The starting design was a nanobody set against an MmcQ/YjbR family DNA-binding protein from Streptosporangiaceae.

Target sequence: MNEDEFTRHALSLPEVEQTTAYGPWGFALKVRGKSFAFIAMDGDVAHVKATREEQAAWAAEDPAAFEPSYSAGRFGWVLVRLPRADSGDVRELLTEAWRLTAPKRLLPKLSDADL

Starting nanobody: QVQLVESGGGSVQPGESLRLSCQASGRGFSIISAAWYRQAPGKQRELVARILDGGSTNYGDSAWGRFTISRDNTRNTVYLQMTSLNVEDTAVYYCNGLFFDEETETPFEDYWGRGTQVTVSS

Folding the sequences together gives this model.
């Protein structure tokens, strides 16, 4: 997967907004003001929120593509090496990150976003 | 707010070495990515070195082969090891970065600090 595909999928989820760039550093993807993913400038690395249990599962299954974020990892965030990661896996990870972050009243809208 | 405090500058002779430090102060923040920049009088600020959360590093043309960027996450500190210094390295050195707010779990960019002066002269 690449950055454009990652960002497009995230933005397809209900009420997702992309921040303006952090100068040279990239951007975050938010739902109702809360971040669930962000892109670092330079390199094909993204950071996606997960539970600690799912973080460990992703890292165990494909450690070349998924590992705990160096700075945010103790909060369950996953570092994703986008060129190494299966696109289906990354879409699943992003959708779950959105589900963890969005207000409960938005969760039913996820089916509509798939259409 | 996070404050970046640059230190380790000073006056040295050509061929000598210095190690610059950039420490993030404040509670509940961690460094995601960081960079060293420099600005000589009358010139634009230029990238010296960059270190990303994925572990990648890259260097500006002026630093290549002579400078090494590194980080110590336990101290929330980024270093710039400078070797083989010459007069053209005389500048104020700044660090800047992307940070993670541990309470809101949100990345943010900080303001530039005051920098640390490096002077290389005979």
């Amino acid at each position: 997967m690449n950055e454009d595909e990652f960002t497009r999928h995230a933005l397809s989820l209900p009420e997702v907004e992309q921040t303006t760039a952090y100068g040279p550093w990239g951007f975050a993807l938010k739902v109702r003001g809360k971040s669930f993913a962000f892109i670092a400038m330079d390199g094909d690395v993204a950071h996606v929120k997960a539970t600690r249990e799912e973080q460990a599962a992703w890292a165990a299954e494909d450690p070349a593509a998924f590992e705990p974020s160096y700075s945010a990892g103790r909060f369950g965030w996953v570092l994703v090496r986008l060129p190494r990661a299966d696109s289906g896996d990354v879409r699943e990870l992003l959708t779950e990150a959105w589900r963890l972050t969005a207000p409960k009243r938005l969760l039913p809208k996820l089916s509509d976003a798939d259409l | 707010q996070v404050q970046l405090v640059e230190s380790g500058g000073g006056s040295v002779q050509p061929g000598e070495s210095l190690r610059l430090s950039c420490q993030a102060s404040g509670r509940g923040f961690s460094i995601i990515s960081a960079a060293w920049y420099r600005q000589a009088p009358g010139k634009q600020r230029e990238l010296v070195a960059r270190i990303l959360d994925g572990g990648s590093t890259n260097y500006g043309d002026s630093a290549w082969g002579r400078f090494t960027i590194s980080r110590d996450n336990t101290r929330n500190t980024v270093y710039l090891q400078m070797t083989s210094l010459n007069v053209e390295d005389t500048a104020v050195y700044y660090c800047n970065g992307l940070f993670f707010d541990e309470e809101t779990e949100t990345p943010f960019e900080d303001y530039w600090g005051r920098g640390t002066q490096v002077t290389v002269s005979s």

Residues are numbered sequentially along each chain, not by an antibody scheme. All structures and outcomes here came from computation, and no affinity was measured.

The nanobody's CDR3 lay across an aromatic surface. Its L98, F100 and P107 packed among the target's Y22, W25, F38, F75 and W77, while its E102 and E105 formed salt bridges with target R74 and K49. CDR1 and CDR2 reached the target loop carrying Y70 and S71. Each new design was built on the running best and compared with it, and every edit is to the binder.

The first design, E105→W, scored far below the start. In CDR3, E105 had paired with target K49, packed on F75 and hydrogen-bonded to W77. With tryptophan there was no reliable pose. Its large ring may not have fitted this partly polar site.

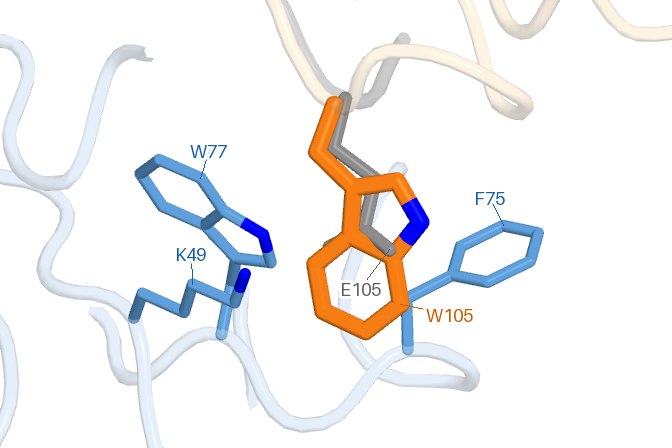
E105→W beside target K49, F75 and W77, with the old side chain gray, the new one orange and target residues blue. The close-ups each come from a single predicted structure, whose polar contacts are dashed; the description keeps to bonds found in a majority of the models.

Combining I32→E, D53→M and E102→F was predicted to be severely damaging. I32 in CDR1 had packed on target F38, D53 in CDR2 had hydrogen-bonded to S71, and E102 had paired with R74. The edits put a charge at a hydrophobic contact and removed two polar partners. No dependable pose emerged, and the blame could not be divided.

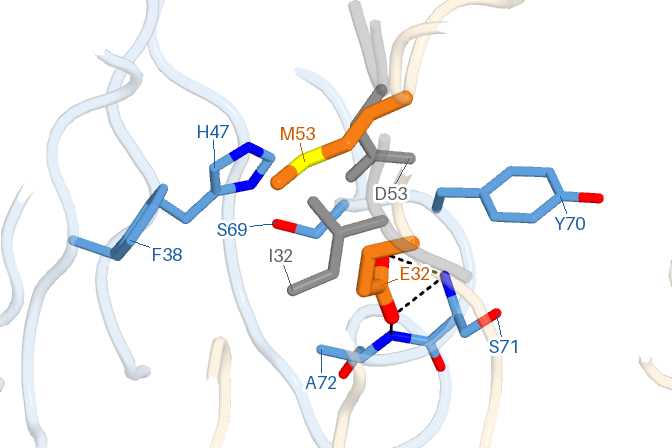
I32→E and D53→M with target F38, H47, Y70 and S71.

N58→D was predicted to be tolerated, scoring about level with the start. Neither side chain at this CDR2 position kept steady contact with the target. Nearby, binder D53 traded its hydrogen bond to target S71 for one to H47. The edit was not kept.

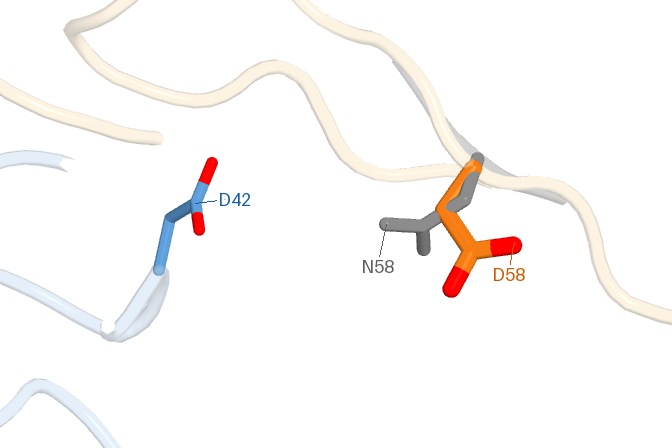
N58→D with target D42.

With A34→M, the design scored below the running best. This CDR1 alanine had only grazed target W25, and the variant could not be placed with confidence. So slight a contact explained little, though a long side chain might have disturbed the nanobody's own packing.

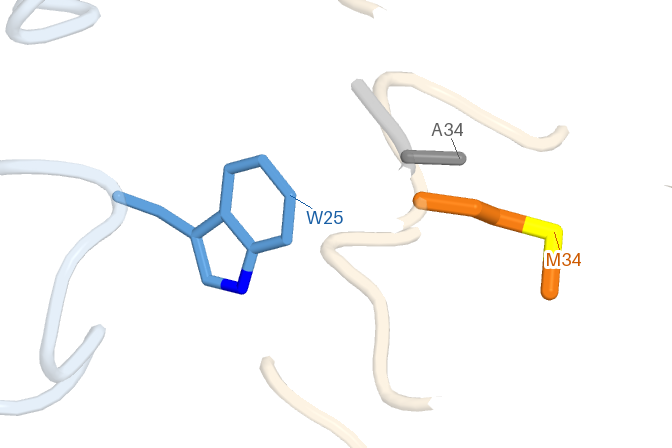
A34→M with target W25.

I31→L, G54→L and E105→Q together scored far lower than the start. The backbone of I31 had hydrogen-bonded to target S71, and G54 in CDR2 had lain lightly against Y70, L79 and R81. Leucine added bulk where there had been no side chain, while glutamine removed the charge facing K49. The pose became uncertain, and any of the edits could have been responsible.

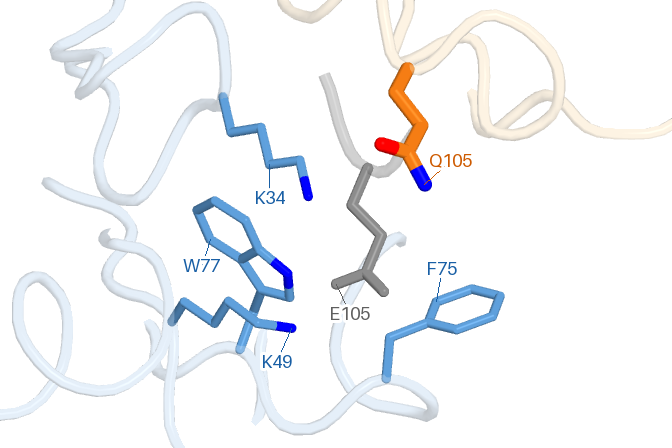
E105→Q with target K34, K49, F75 and W77, the variant laid onto the earlier pose.

Next came S30→E, S33→R and L52→T, a set predicted to be very damaging. In CDR1, S30 had brushed target S71 and S33 had packed on W25, while L52 in CDR2 had rested on M41. No trustworthy pose remained. A long arginine crowding W25, or a threonine too short to cover M41, could each have contributed.

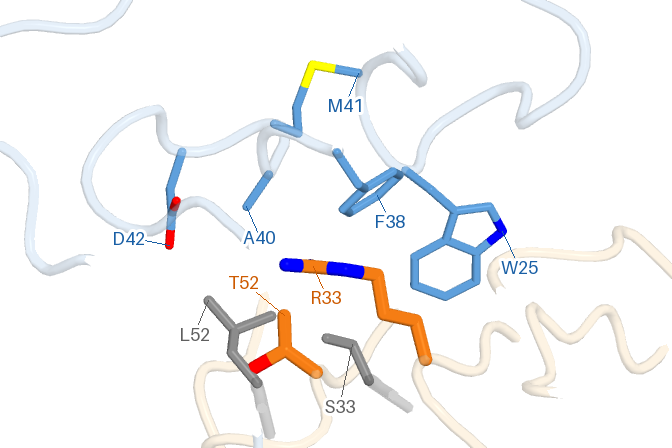
S33→R and L52→T with target W25, F38 and M41.

The design carrying S30→L, A34→V and P107→D scored about the same as the running best. L30 now packed on target S71, and V34 grazed W25 as alanine had. P107 had sat against Y22, A28 and F38, whereas aspartate only skimmed G33, K34 and S35. Binder Y37 and N96 gained packing on target P24, and binder E105 lost its salt bridge but made a backbone hydrogen bond to W77. Gains and losses apparently balanced, and the starting design stayed in place.

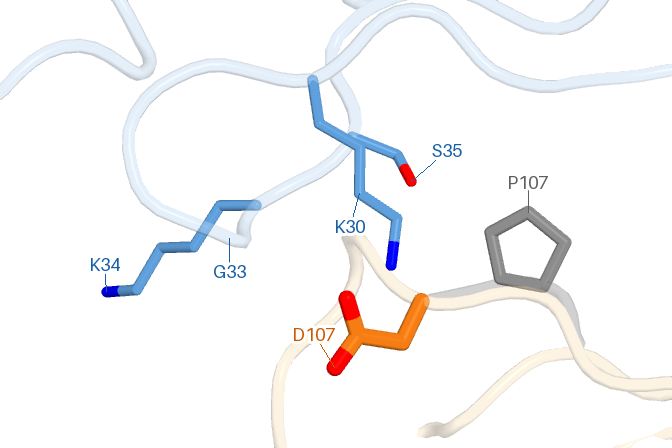
P107→D with target K30, G33, K34 and S35, the old binder laid onto the new pose.

E102→R was predicted to be damaging. Arginine still packed on target F75, but it put a positive charge close to R74, the glutamate's former partner. Repulsion between the two arginines was the likely cost.

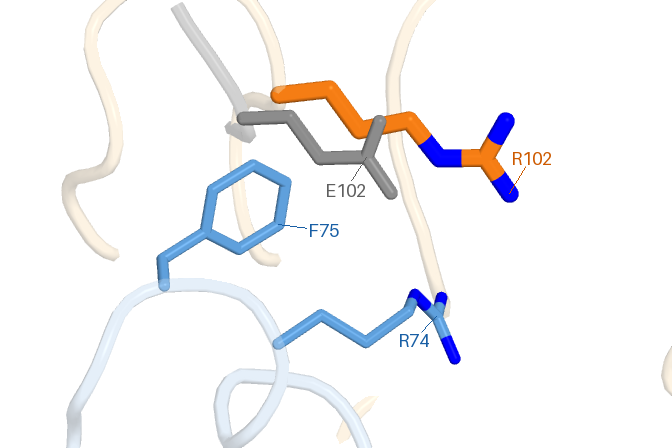
E102→R with target R74 and F75.

G97→P scored far below the running best. This CDR3 glycine had made only glancing contact with target W25, yet the variant had no convincing pose. Glycine fits tight spaces and allows unusual backbone angles, so proline may have distorted the stretch between binder N96 and L98.

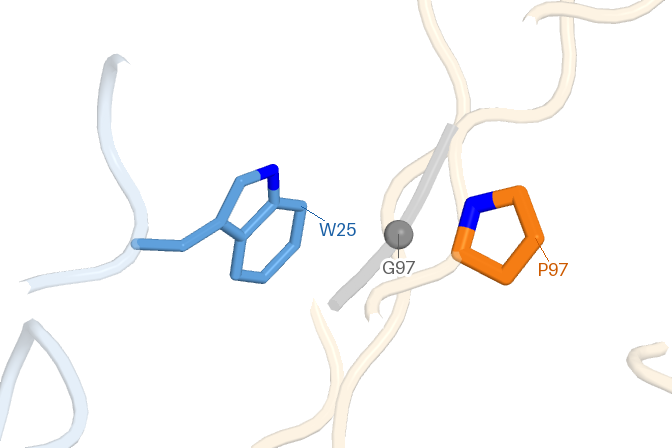
G97→P with target W25, the variant laid onto the earlier pose.

S33→N, T106→N and P107→D together scored above the start and became the running best. N33 kept the packing on target W25. T106 in CDR3 had hardly reached K30 and S35, but asparagine packed on K34 and made a backbone hydrogen bond to S35. D107 lay loosely by K30 and G33, and binder D53 gained a hydrogen bond to the backbone of Y70.

As in the earlier design containing D107, packing on target P24 appeared and the K49 salt bridge disappeared, suggesting that replacing the proline let CDR3 resettle. The new grip on the K34–S35 strand may have helped, although no edit was tested alone.

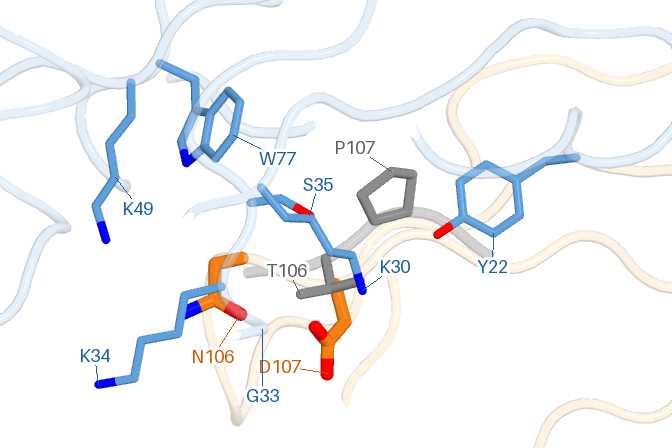
T106→N and P107→D with target Y22, K30, K34 and S35.

On this new background, D53→E, G97→A and F100→A were predicted to be highly damaging. D53 had hydrogen-bonded to the target's Y70–S71 loop, G97 had skirted W25, and F100 had packed on A72, F75 and W77. No reliable pose was found. Losing the aromatic ring was an obvious suspect, but the longer acid or the added methyl could also have mattered.

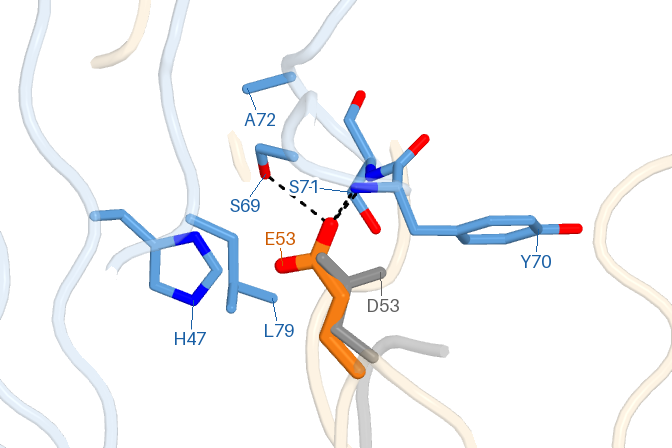
D53→E with target H47, Y70, S71 and A72.

The single edit I32→M was predicted to be advantageous and was carried forward. In the running best, isoleucine had only brushed target S71, whereas methionine packed on H47. Its longer, unbranched chain probably reached a surface that isoleucine could not.

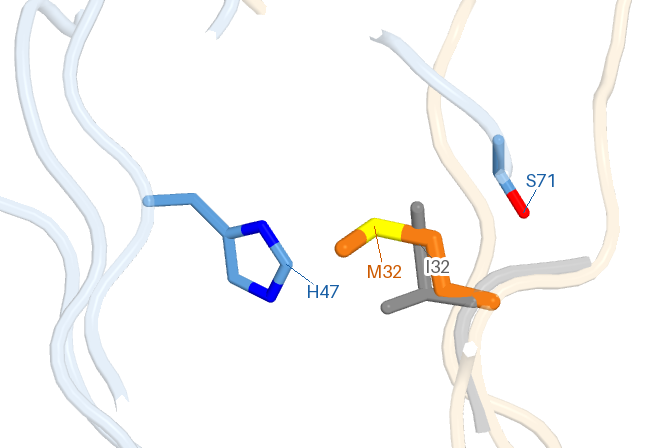
I32→M with target H47 and S71.

R50→M, N96→W and G97→I scored far below this running best. In CDR2, M50 packed on target W25 as arginine had. W96 also packed there, but lacked the asparagine's hydrogen bond to W25 and its contact with P24. I97 made no steady contact, and binder L98 lost its hold on W25. The added bulk seemed to disrupt a close fit around the target's tryptophan.

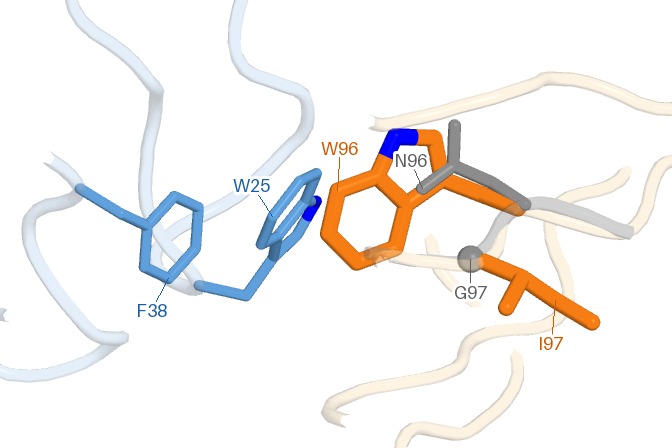
N96→W and G97→I with target W25 and F38, the old binder laid onto the new pose.

A design with E102→I, E109→A and D110→E, all in CDR3, scored above the running best and replaced it. I102 gave up the salt bridge to target R74 but kept the packing on F75. A109, like the glutamate before it, scarcely met Y22. E110 packed on Y22 and G23, where aspartate had packed on Y22 and hydrogen-bonded to the G23 backbone. Binder N106 also gained a backbone-to-backbone hydrogen bond with target S35.

The credit belonged to the set. Still, the R74 salt bridge was dispensable here, which supported repulsion as the explanation for the earlier E102→R result.

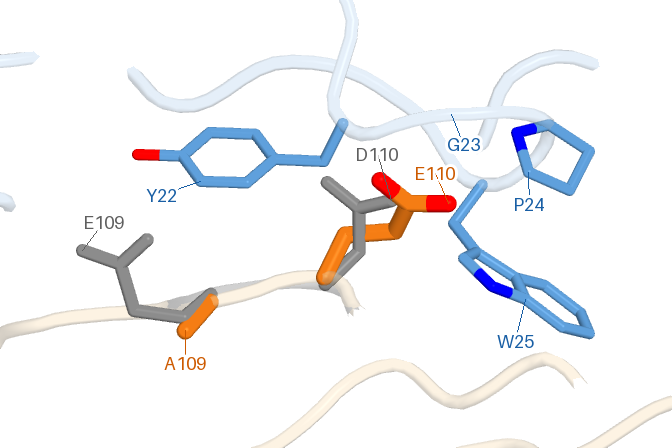
E109→A and D110→E with target Y22, G23, P24 and W25.

N96→Q was predicted to be strongly damaging. Glutamine retained both the packing on target P24 and the hydrogen bond to W25, and added packing on W25, so the local contacts did not explain the result. Further along CDR3, N106 lost its backbone-to-backbone bond with target S35. One extra methylene may have been enough to shift the loop.

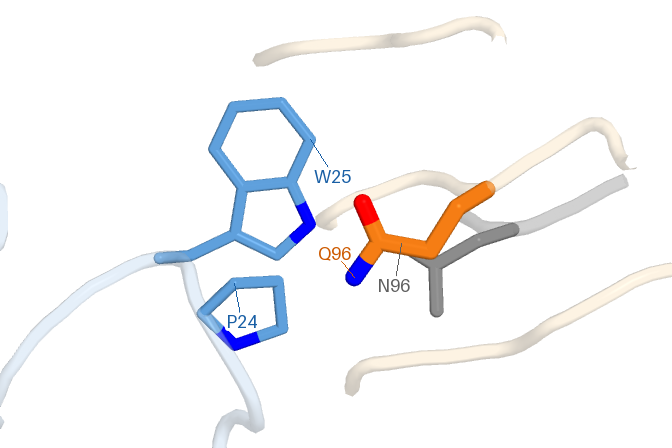
N96→Q with target P24 and W25.

With N33→T, A35→S and F108→Y, the design scored far lower than the running best, and its pose changed. T33 still packed on target W25, but S35 in the binder's CDR1 lost the alanine's contact with that ring. F108 in CDR3 had nestled among target Y22, S35, F38 and W77. Tyrosine kept Y22 and F38 but moved toward G26 and A28, hydrogen-bonding to the F27 backbone. New hydroxyls may have suited these nonpolar contacts poorly, though their effects were not separated.

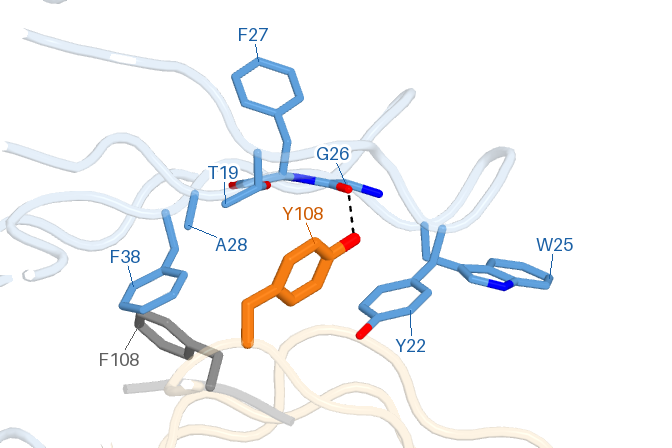
F108→Y with target Y22, G26, F27, A28 and F38.

G54→R, F100→Y and F108→G were together predicted to be severely damaging. G54 had sat lightly against target Y70, and the two phenylalanines had covered F75, W77, Y22 and F38 between them. One ring was removed, the other gained a hydroxyl, and a large charged residue replaced a glycine. No confident placement survived, plausibly in part because aromatic packing was lost.

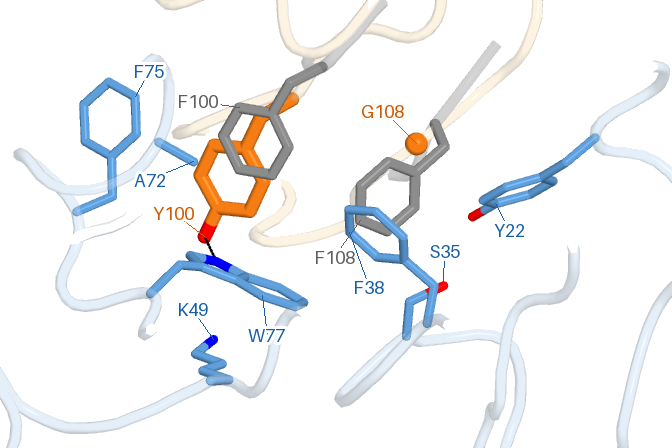
F100→Y and F108→G with target Y22, F38, F75 and W77.

L98→K scored far below the running best. Leucine had packed on target Y22, W25 and F38, while lysine retained only W25, in a different pose. Burying a charge among aromatic rings was probably too costly.

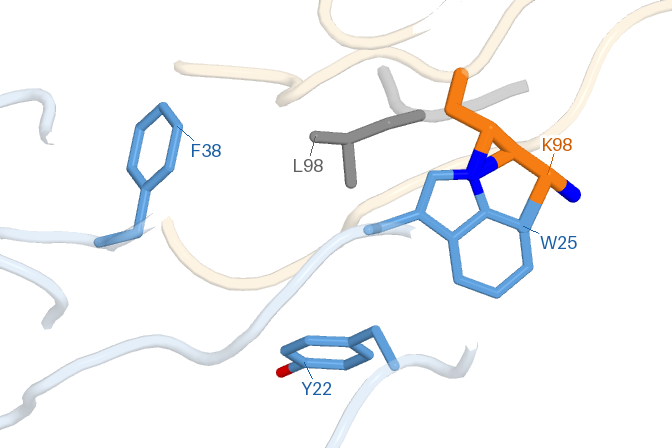
L98→K with target Y22, W25 and F38.

The best design overall carried I32→M, S33→N, E102→I, T106→N, P107→D, E109→A and D110→E. It scored far above the start, with a confidently predicted interface.

Final nanobody: QVQLVESGGGSVQPGESLRLSCQASGRGFSIMNAAWYRQAPGKQRELVARILDGGSTNYGDSAWGRFTISRDNTRNTVYLQMTSLNVEDTAVYYCNGLFFDIETENDFAEYWGRGTQVTVSS

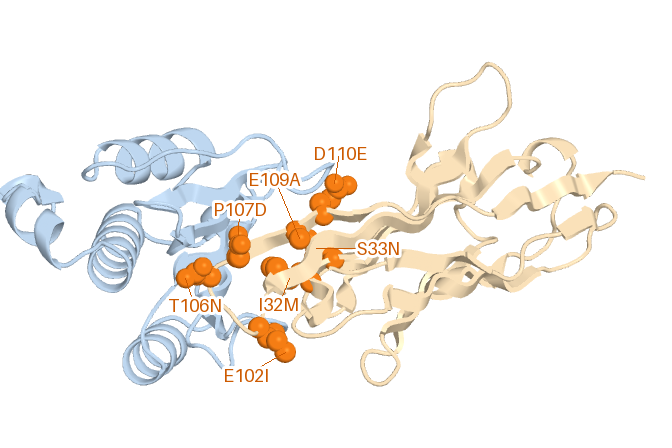
The final complex, with the target pale blue, the binder pale orange and side chains that differ from the start as orange spheres.

The predictions favored a binder that covered the target's aromatic surface with nonpolar side chains: leucine at 98 against Y22, W25 and F38, and phenylalanines at 100 and 108 against F75, W77 and their neighbors. Around target W25 they favored a close fit, with asparagine at binder 96, glycine at 97, and N33, A35 and R50 alongside. At the edges, methionine at 32 reached target H47, aspartate at 53 hydrogen-bonded to the Y70–S71 loop, and asparagine at 106 met the K34–S35 strand. Isoleucine at 102 and glutamate at 110 suited F75 and Y22, although many of these preferences were seen only in combined edits.

Neither starting salt bridge was needed in the best model. The predictions argued against a positive charge at binder 98 or at 102 beside target R74, longer side chains at 96, proline at 97, methionine at 34 and tryptophan at 105.